# Fitting a minibinder to a YmaF family protein

Our target was a YmaF family protein from Paenibacillus, and the sequence here may be a single domain of it.

Target sequence: MDKESAMPQQKVREQPAHAHFYRAVTSVSLGHSHILEFYVYPANGDAYDGHQHNYQGHTMVNRGHFHRVIGTTGPAIPLPDGSHIHEVYDRVDDEPFSFQGGYYSTETGIPRHEHTFEGPTGPGIGYWPPGW

The site was a stretch of strands with aromatic-rich loops around it. Against it we had a helical minibinder of 76 residues.

Starting binder: NAEERWNAAMRAIALQNILSDDVLPYIRSEEQLEEVKRRLRELFAQFTVRTPEDFAEMQRRGRELFAEIRREWEAR

This is the structural model for those sequences.
Amino acid sequence: MDKESAMPQQKVREQPAHAHFYRAVTSVSLGHSHILEFYVYPANGDAYDGHQHNYQGHTMVNRGHFHRVIGTTGPAIPLPDGSHIHEVYDRVDDEPFSFQGGYYSTETGIPRHEHTFEGPTGPGIGYWPPGW
Amino acid sequence: NAEERWNAAMRAIALQNILSDDVLPYIRSEEQLEEVKRRLRELFAQFTVRTPEDFAEMQRRGRELFAEIRREWEAR
């Protein structure tokens, strides 16, 4: 009764490698918000295994600056059509960046501030590449 | 079409990573930024990404290209 420890989940099915597109508008902070658009990093997974994706990116510019983001999605959420999404809830890095003196650097004309963002990714984007 | 969308996503992610980690601290103008984006996209169009090793190689080549672009700027 001890062979069930060799459960074939490690080999039962290739889990598809896929990414998701994410788009959101951040919360308002200091009278403004930013648009985020990025792809989450690929992962192997399906709608039911609770997998997550890491991400890194930056907001679009508003009020002369942008913010960097880095984080991890929530677990996979199955949809009725067999696809899945992930919820995101996070905050941008509080350091604003802009062109100043010909470089992207800390924007000094606005204090450090945070925006939150939340919402679902789009569905998976993938073509069964092995080994992710 | 699905493979094309996958590769577009992988190329976009590689560009995200390199811009955020390597490029932005060295950009002195919007023209330089657009040059880097264009050249990285041209390079990445030469790749078909099927494995994490393919992705890592594409990123490595992108970082090498940016180092070359920086040397070009210093020689101007």

Every structure and binding effect here came from computation, and none was measured.

The binder's first helix made most of the starting interface, running from the target's Pro42 and Trp132, past its Tyr39 and Tyr41, to its Phe66. The following loop and second helix met the target loop carrying Phe99 and Tyr104, while the third helix helped surround target Trp132. Each mutant was made from the best design so far, which I'll call the parent, and compared with it.

## The Phe99 loop and the first helix

We began by changing binder Glu30 to Arg, and predicted affinity decreased. The glutamate, early in the second helix, had rested against target Phe99. Arginine found no lasting partner, and a nearby backbone hydrogen bond between binder Arg28 and target Gly102 disappeared. Reversing the charge may have unsettled this corner, and we kept the parent.

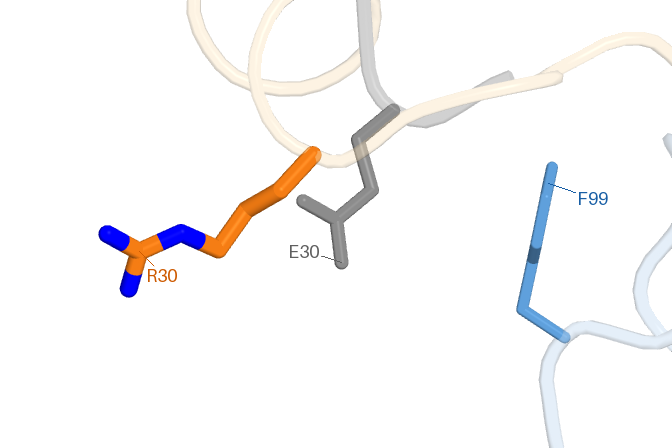
Binder Glu30 to Arg beside target Phe99, with the old side chain in gray, the new one in orange and the target in blue. Dashes in these pictures mark polar contacts in a single prediction; a bond that most other predictions lack is treated as absent in the text.

Swapping binder Ile13 to Thr gave a poorer predicted binder. From the middle of the first helix, isoleucine had lain against target Tyr39 and Tyr41. The mutant could not be placed reliably, so I can only infer that a smaller, polar side chain covered those rings less well.

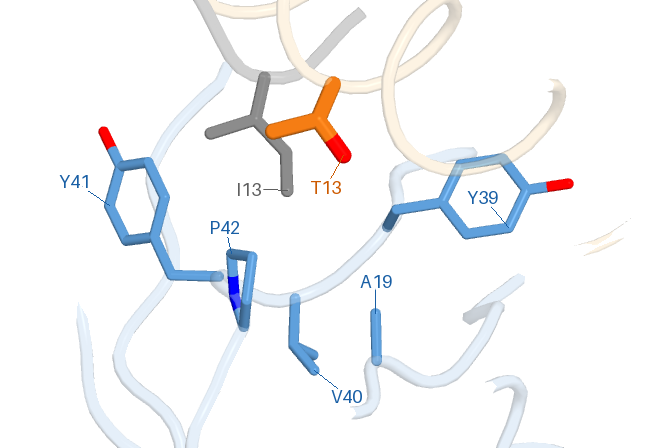
Binder Ile13 to Thr, with target Tyr39, Tyr41 and Pro42.

With binder Trp6 changed to Tyr, the design was far less likely to bind, by the model. This first-helix tryptophan had nestled among target Ala17, His18, Pro42, Gly126, Pro129 and Trp132, bridging separate loops. The tyrosine version had no trustworthy binding geometry. Presumably a single ring could not span what the broad indole did.

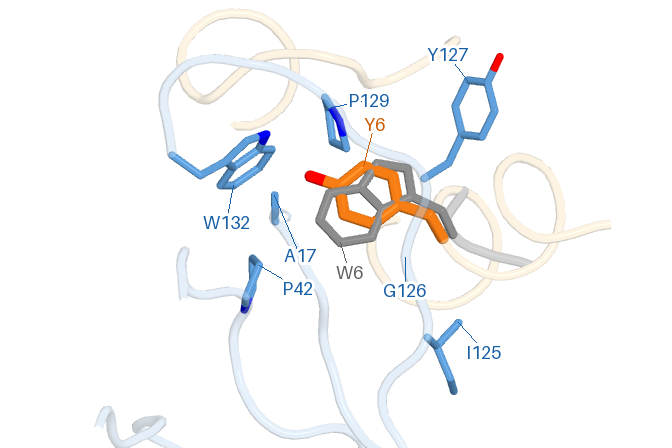
Binder Trp6 to Tyr, overlaid on the parent's pose among target Ala17, Pro42, Gly126 and Trp132.

Changing binder Gln16 to Met was predicted to boost binding. Glutamine, a turn beyond binder Ile13, had hydrogen-bonded to the backbone of target Tyr39 and Gln56. Methionine instead lay over target Gly57 and His58. Glycine leaves a strand's surface open, and a flexible, nonpolar side chain may have gained more by covering it than was lost in hydrogen bonds. This mutant became the parent.

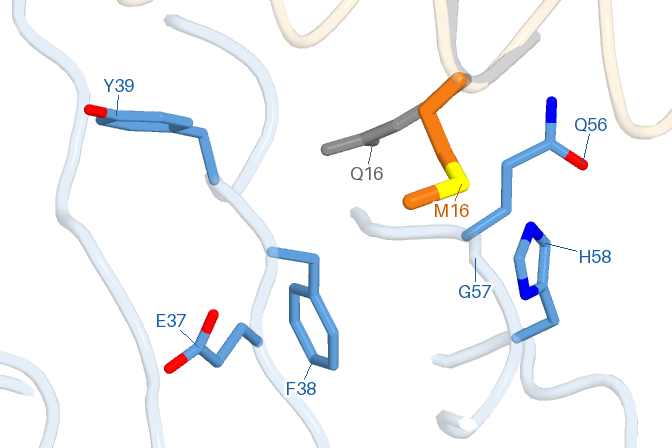
Binder Gln16 to Met, with target Tyr39, Gln56, Gly57 and His58.

When binder Ala9 went to Gln, predicted affinity decreased sharply. The alanine's methyl group had sat against target Tyr39, and with glutamine the model could not settle on a complex. The first helix probably passed too close to the target here to admit a long, polar side chain.

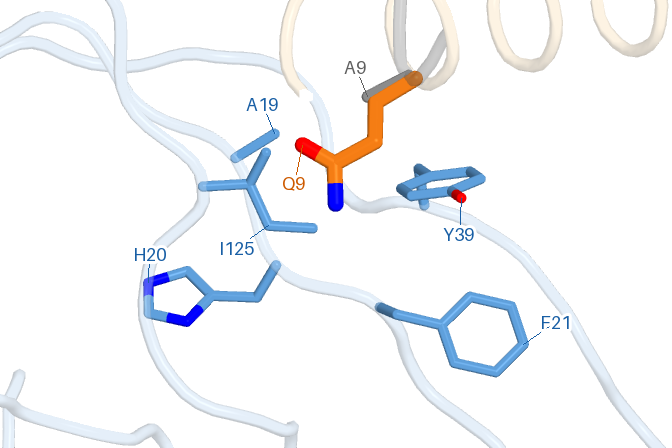
Binder Ala9 to Gln, overlaid on the parent's pose near target Ala19, Tyr39 and Ile125.

## Around Trp132 and along the Gly57 strand

Over in the third helix, binder Pro52 to Glu was predicted to diminish binding. Proline had touched target Gly131 and Trp132. Glutamate stayed against the tryptophan and even hydrogen-bonded to it, but let go of the glycine. That bond may not have repaid the cost of drawing a charged group partly out of water.

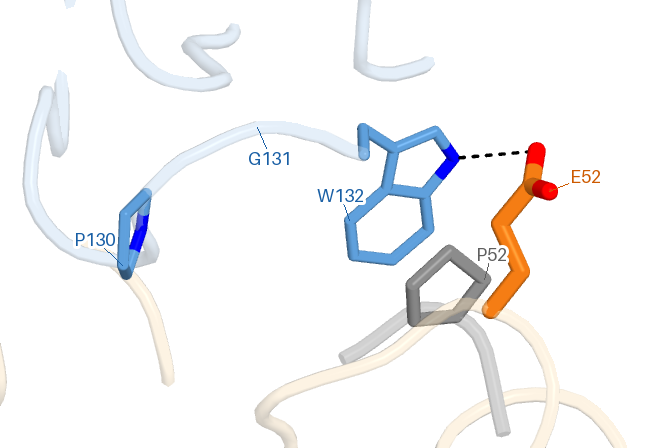
Binder Pro52 to Glu, with target Pro130, Gly131 and Trp132.

Next came binder Ser20 to Ile, and predicted affinity was much higher. This first-helix serine had only grazed target Gly57, His58 and Arg68. Isoleucine made real contact with target Gln56, Gly57 and His58, one turn from binder Met16, plausibly filling a gap and extending the nonpolar cover over that strand. Farther off, binder Glu30 gained a hydrogen bond to target Tyr104. We carried Ile20 forward with Met16.

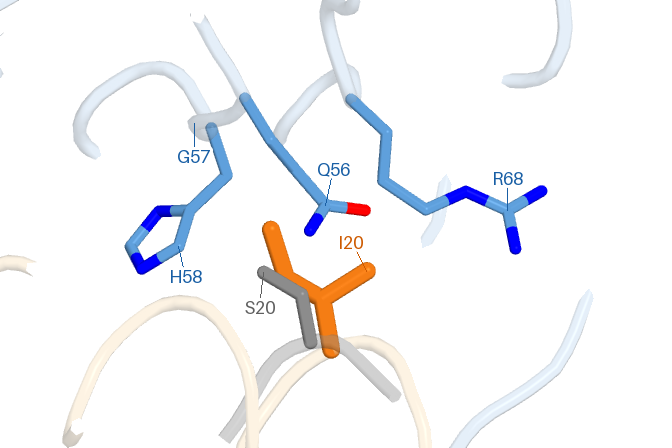
Binder Ser20 to Ile, with target Gln56, Gly57, His58 and Arg68.

A double swap, binder Pro52 to Phe and Phe55 to Leu, made a much poorer predicted binder. Both new third-helix side chains still reached target Trp132. But position 52 no longer met target Gly131, and binder Met10 lost its own contact with the tryptophan. The cluster around that ring may have loosened, though this mutant could not tell us which swap was responsible.

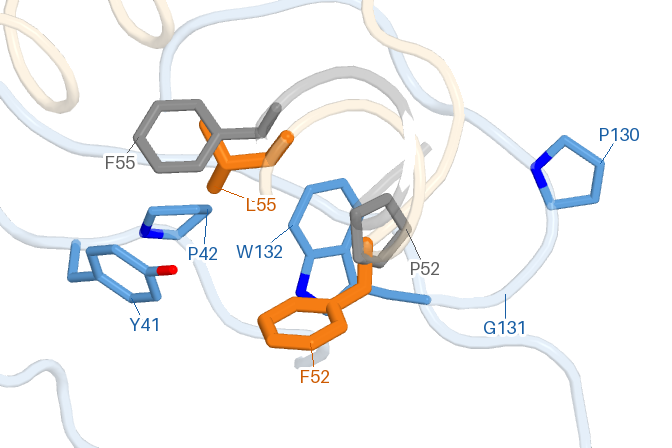
Binder Pro52 to Phe and Phe55 to Leu, with target Pro42, Gly131 and Trp132.

Predicted affinity was lower for binder Met16 to Glu. Glutamate remained over target Gly57 and hydrogen-bonded to both the backbone and side chain of target His58. Yet the methionine's packing against that histidine was gone, as was that of binder Ile20. Taken with the original glutamine, this suggested that nonpolar cover suited the spot better than polar bonding.

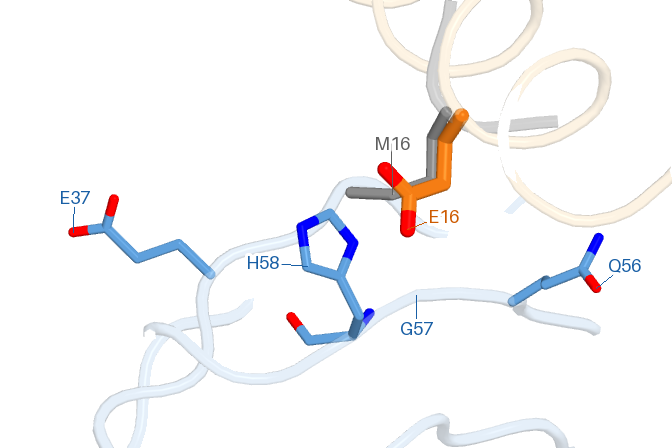
Binder Met16 to Glu, with target Glu37, Gly57 and His58.

Together, binder Ala2 to Arg and Ile20 to Thr were predicted to diminish binding greatly. At the tip of the first helix, alanine had just brushed target Gly126, and arginine gained a hydrogen bond to the backbone of target Tyr127. Threonine, like the serine before it, scarcely reached the target's Gly57 strand. I suspect that lost packing, although the swaps were not tested separately.

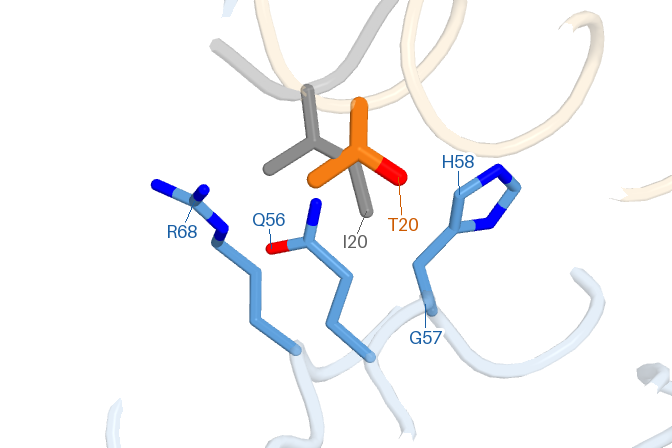
Binder Ile20 to Thr, with target Gln56, Gly57, His58 and Arg68.

## The aromatic residues across the site

Late in the first helix, binder Asp21 went to Thr and Leu24 to Asn, and predicted affinity decreased steeply. Aspartate had made only glancing contact with target Gln56, and threonine held on to nothing. Leucine had sat against target Phe66 and Tyr104, whereas asparagine hydrogen-bonded to the tyrosine and left the phenylalanine. Uncovering that ring was one plausible cost of the pair.

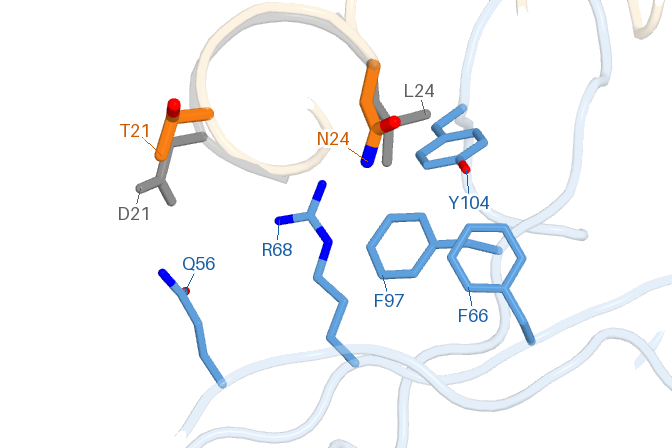
Binder Asp21 to Thr and Leu24 to Asn, with target Gln56, Phe66 and Tyr104.

Binder Ile13 to Leu left the design less likely to bind, by the model. Leucine kept target Tyr41 but traded target Tyr39 for Pro42, and binder Ile20 slipped off target His58. Leucine and isoleucine are the same size and branch differently, so shape appeared to matter here as well as nonpolar character.

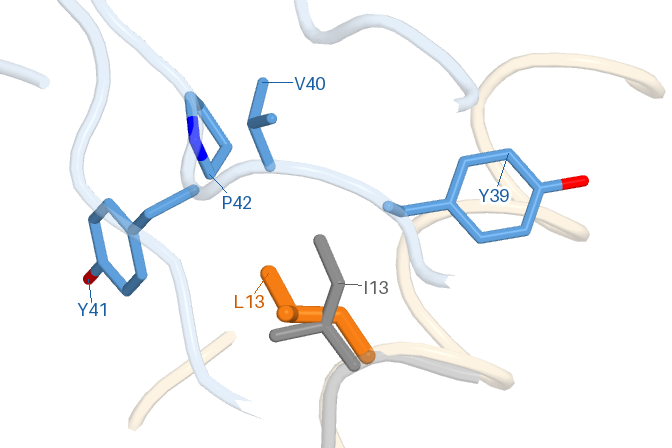
Binder Ile13 to Leu, with target Tyr39, Val40, Tyr41 and Pro42.

The mutant combining binder Trp6 to Ile with Asp21 to Glu was a far poorer predicted binder. Its placement was too uncertain for us to read new contacts. The aspartate had hardly touched the target, whereas the tryptophan had been surrounded by target loops. Given the earlier tyrosine result, losing the indole seemed the likelier cause.

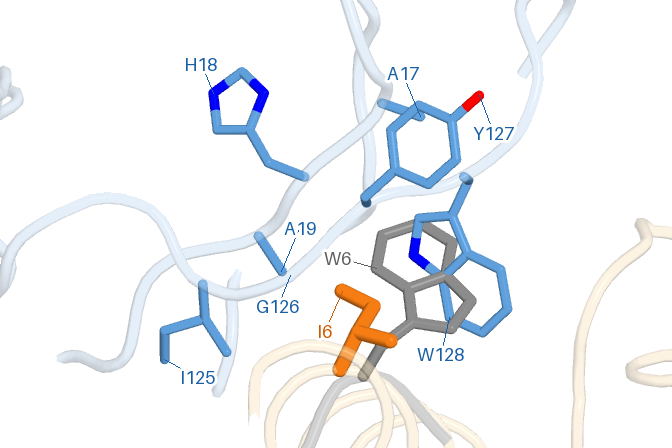
Binder Trp6 to Ile, with target Ala17, His18, Gly126 and Tyr127.

For binder Phe55 to Ile, predicted affinity decreased. Isoleucine still met target Trp132, but binder Met10 lost that tryptophan and binder Pro52 lost target Gly131. The same methionine contact had vanished in the mutant with leucine at 55, so the phenyl ring may have helped hold its neighbours in place. The parent still carried just Met16 and Ile20 as changes.

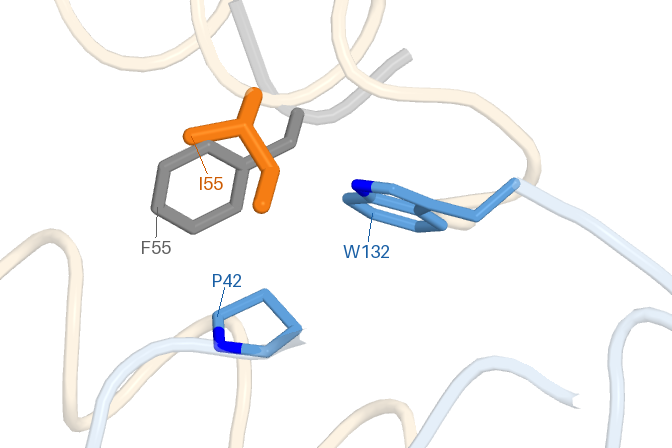
Binder Phe55 to Ile, with target Pro42 and Trp132.

## The His58 and Trp132 neighbourhoods

With binder Leu33 to Tyr and Pro52 to Phe, predicted affinity increased. In the second helix, leucine had leaned on target Tyr104. Tyrosine instead lay against target His58 and Phe99 and hydrogen-bonded to the histidine, a natural role for a ring tipped with a hydroxyl. Binder Leu24 also shifted from target Tyr104 to target Arg68 and Phe97.

At the other end, binder Phe52 met target Trp132 but lacked the proline's contact with target Gly131. Neither swap was tried alone, so the credit belongs to the pair, and both entered the parent.

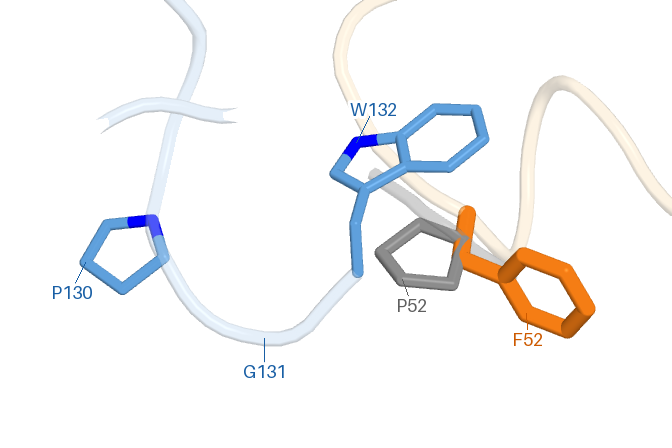
Binder Pro52 to Phe, with target Pro130, Gly131 and Trp132.

Changing binder Met10 to Arg and Met16 to His made binding much less likely, by the model. In the first helix, Met10 had covered target Pro42 and Trp132, and Met16 had covered target Gly57 and His58. No dependable complex emerged. Both swaps brought polar groups to places where nonpolar chains had packed, and either could have done the damage.

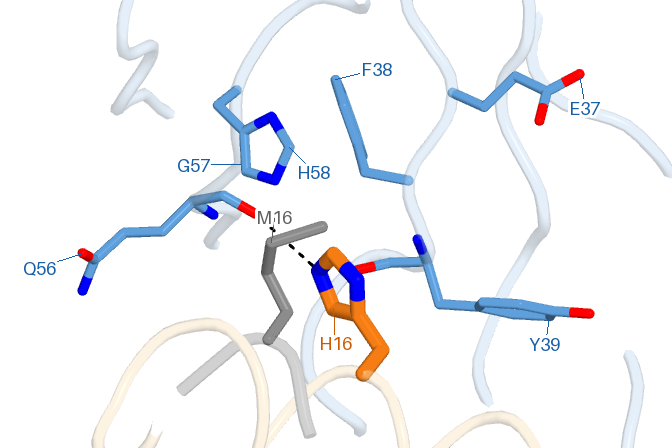
Binder Met16 to His, with target Tyr39, Gln56, Gly57 and His58.

Predicted affinity was lower after binder Ile20 to Tyr and Phe52 to Met. Tyrosine kept the isoleucine's contacts with target Gln56, Gly57 and Arg68 but missed His58, while methionine still touched target Trp132. A flat ring may have fitted the strand less snugly, or a flexible chain may have suited the tryptophan less well.

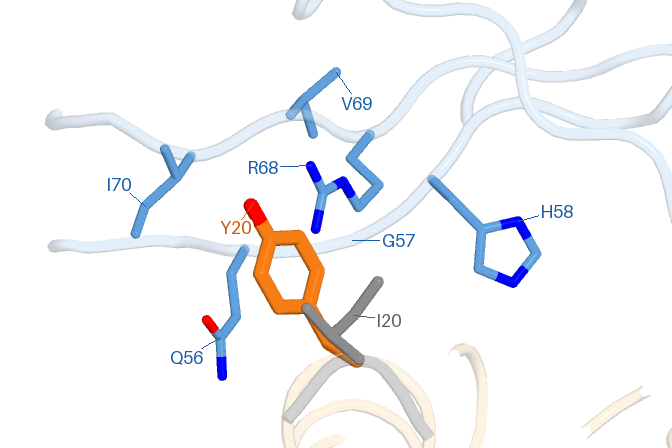
Binder Ile20 to Tyr, with target Gln56, Gly57, His58 and Arg68.

On its own, binder Tyr33 to Arg was predicted to diminish binding severely. Tyrosine had linked target His58 and Phe99, and the arginine mutant could not be positioned with any certainty. Arginine can donate hydrogen bonds too, but its charged, flexible chain was probably a poor substitute for a neutral ring beside those residues.

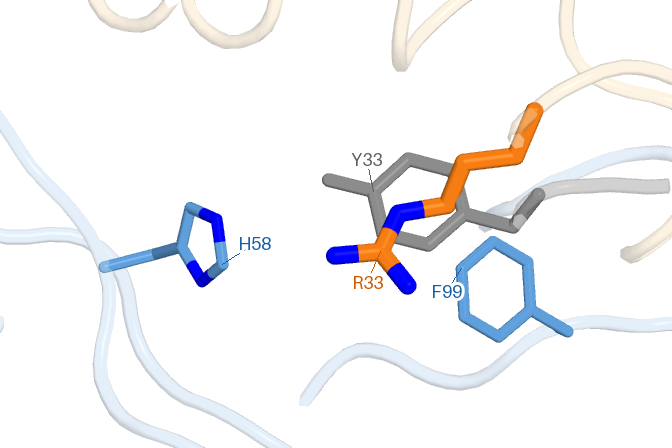
Binder Tyr33 to Arg, with target His58 and Phe99.

Pairing binder Ser29 to Leu with Phe52 to Val gave a much poorer predicted binder. In the loop after the first helix, leucine only skimmed target Phe99, as serine had, and valine still met target Trp132. Elsewhere, binder Trp6 lost target Trp128, and binder Leu24 moved from target Arg68 and Phe97 back to Tyr104. Valine offered less surface, but the local contacts did not explain so large a drop.

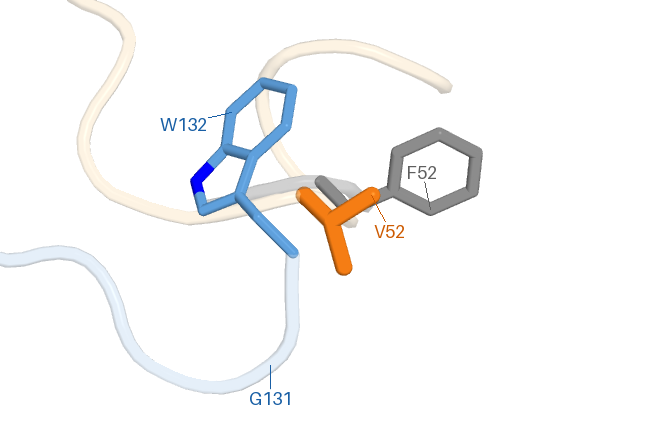
Binder Phe52 to Val, with target Gly131 and Trp132.

## The whole interface

The best design overall carried Gln16 to Met, Ser20 to Ile, Leu33 to Tyr and Pro52 to Phe. It was a far better predicted binder than the start, and its interface was modelled with confidence.

Final binder: NAEERWNAAMRAIALMNILIDDVLPYIRSEEQYEEVKRRLRELFAQFTVRTFEDFAEMQRRGRELFAEIRREWEAR

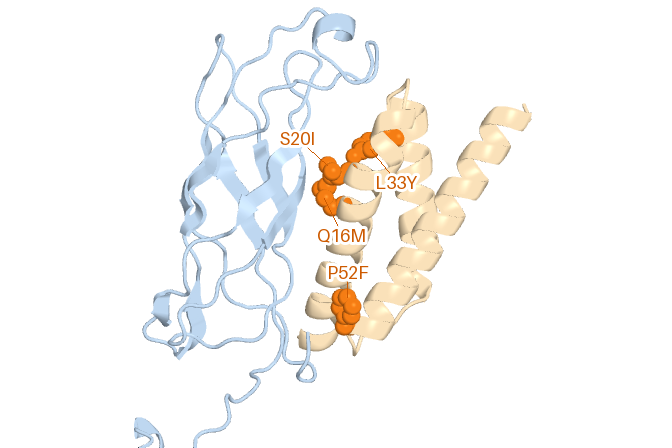
The final complex, with the target in pale blue, the binder in pale orange and the side chains that differ from the start as orange spheres.

So what did this target want? The predictions favored a largely nonpolar, closely fitted face on the binder's first helix. That meant a broad tryptophan at 6 among the target's loops, a small alanine at 9 against target Tyr39, and isoleucine at 13 across target Tyr39 and Tyr41. It also meant methionine at 16 and isoleucine at 20 over target Gly57 and His58.

Beyond that helix, they favored glutamate over arginine at binder position 30, tyrosine at 33 against target His58 and Phe99, and phenylalanine at 55 beside target Trp132. Binder Met10, Leu24 and Phe52 completed the nonpolar surface, though their support came only from paired swaps.

The changes to avoid, by these predictions, were shrinking the binder's aromatic side chains, crowding position 9, altering the branching at 13, and trading nonpolar contact for a polar or charged group, even one that made a new hydrogen bond.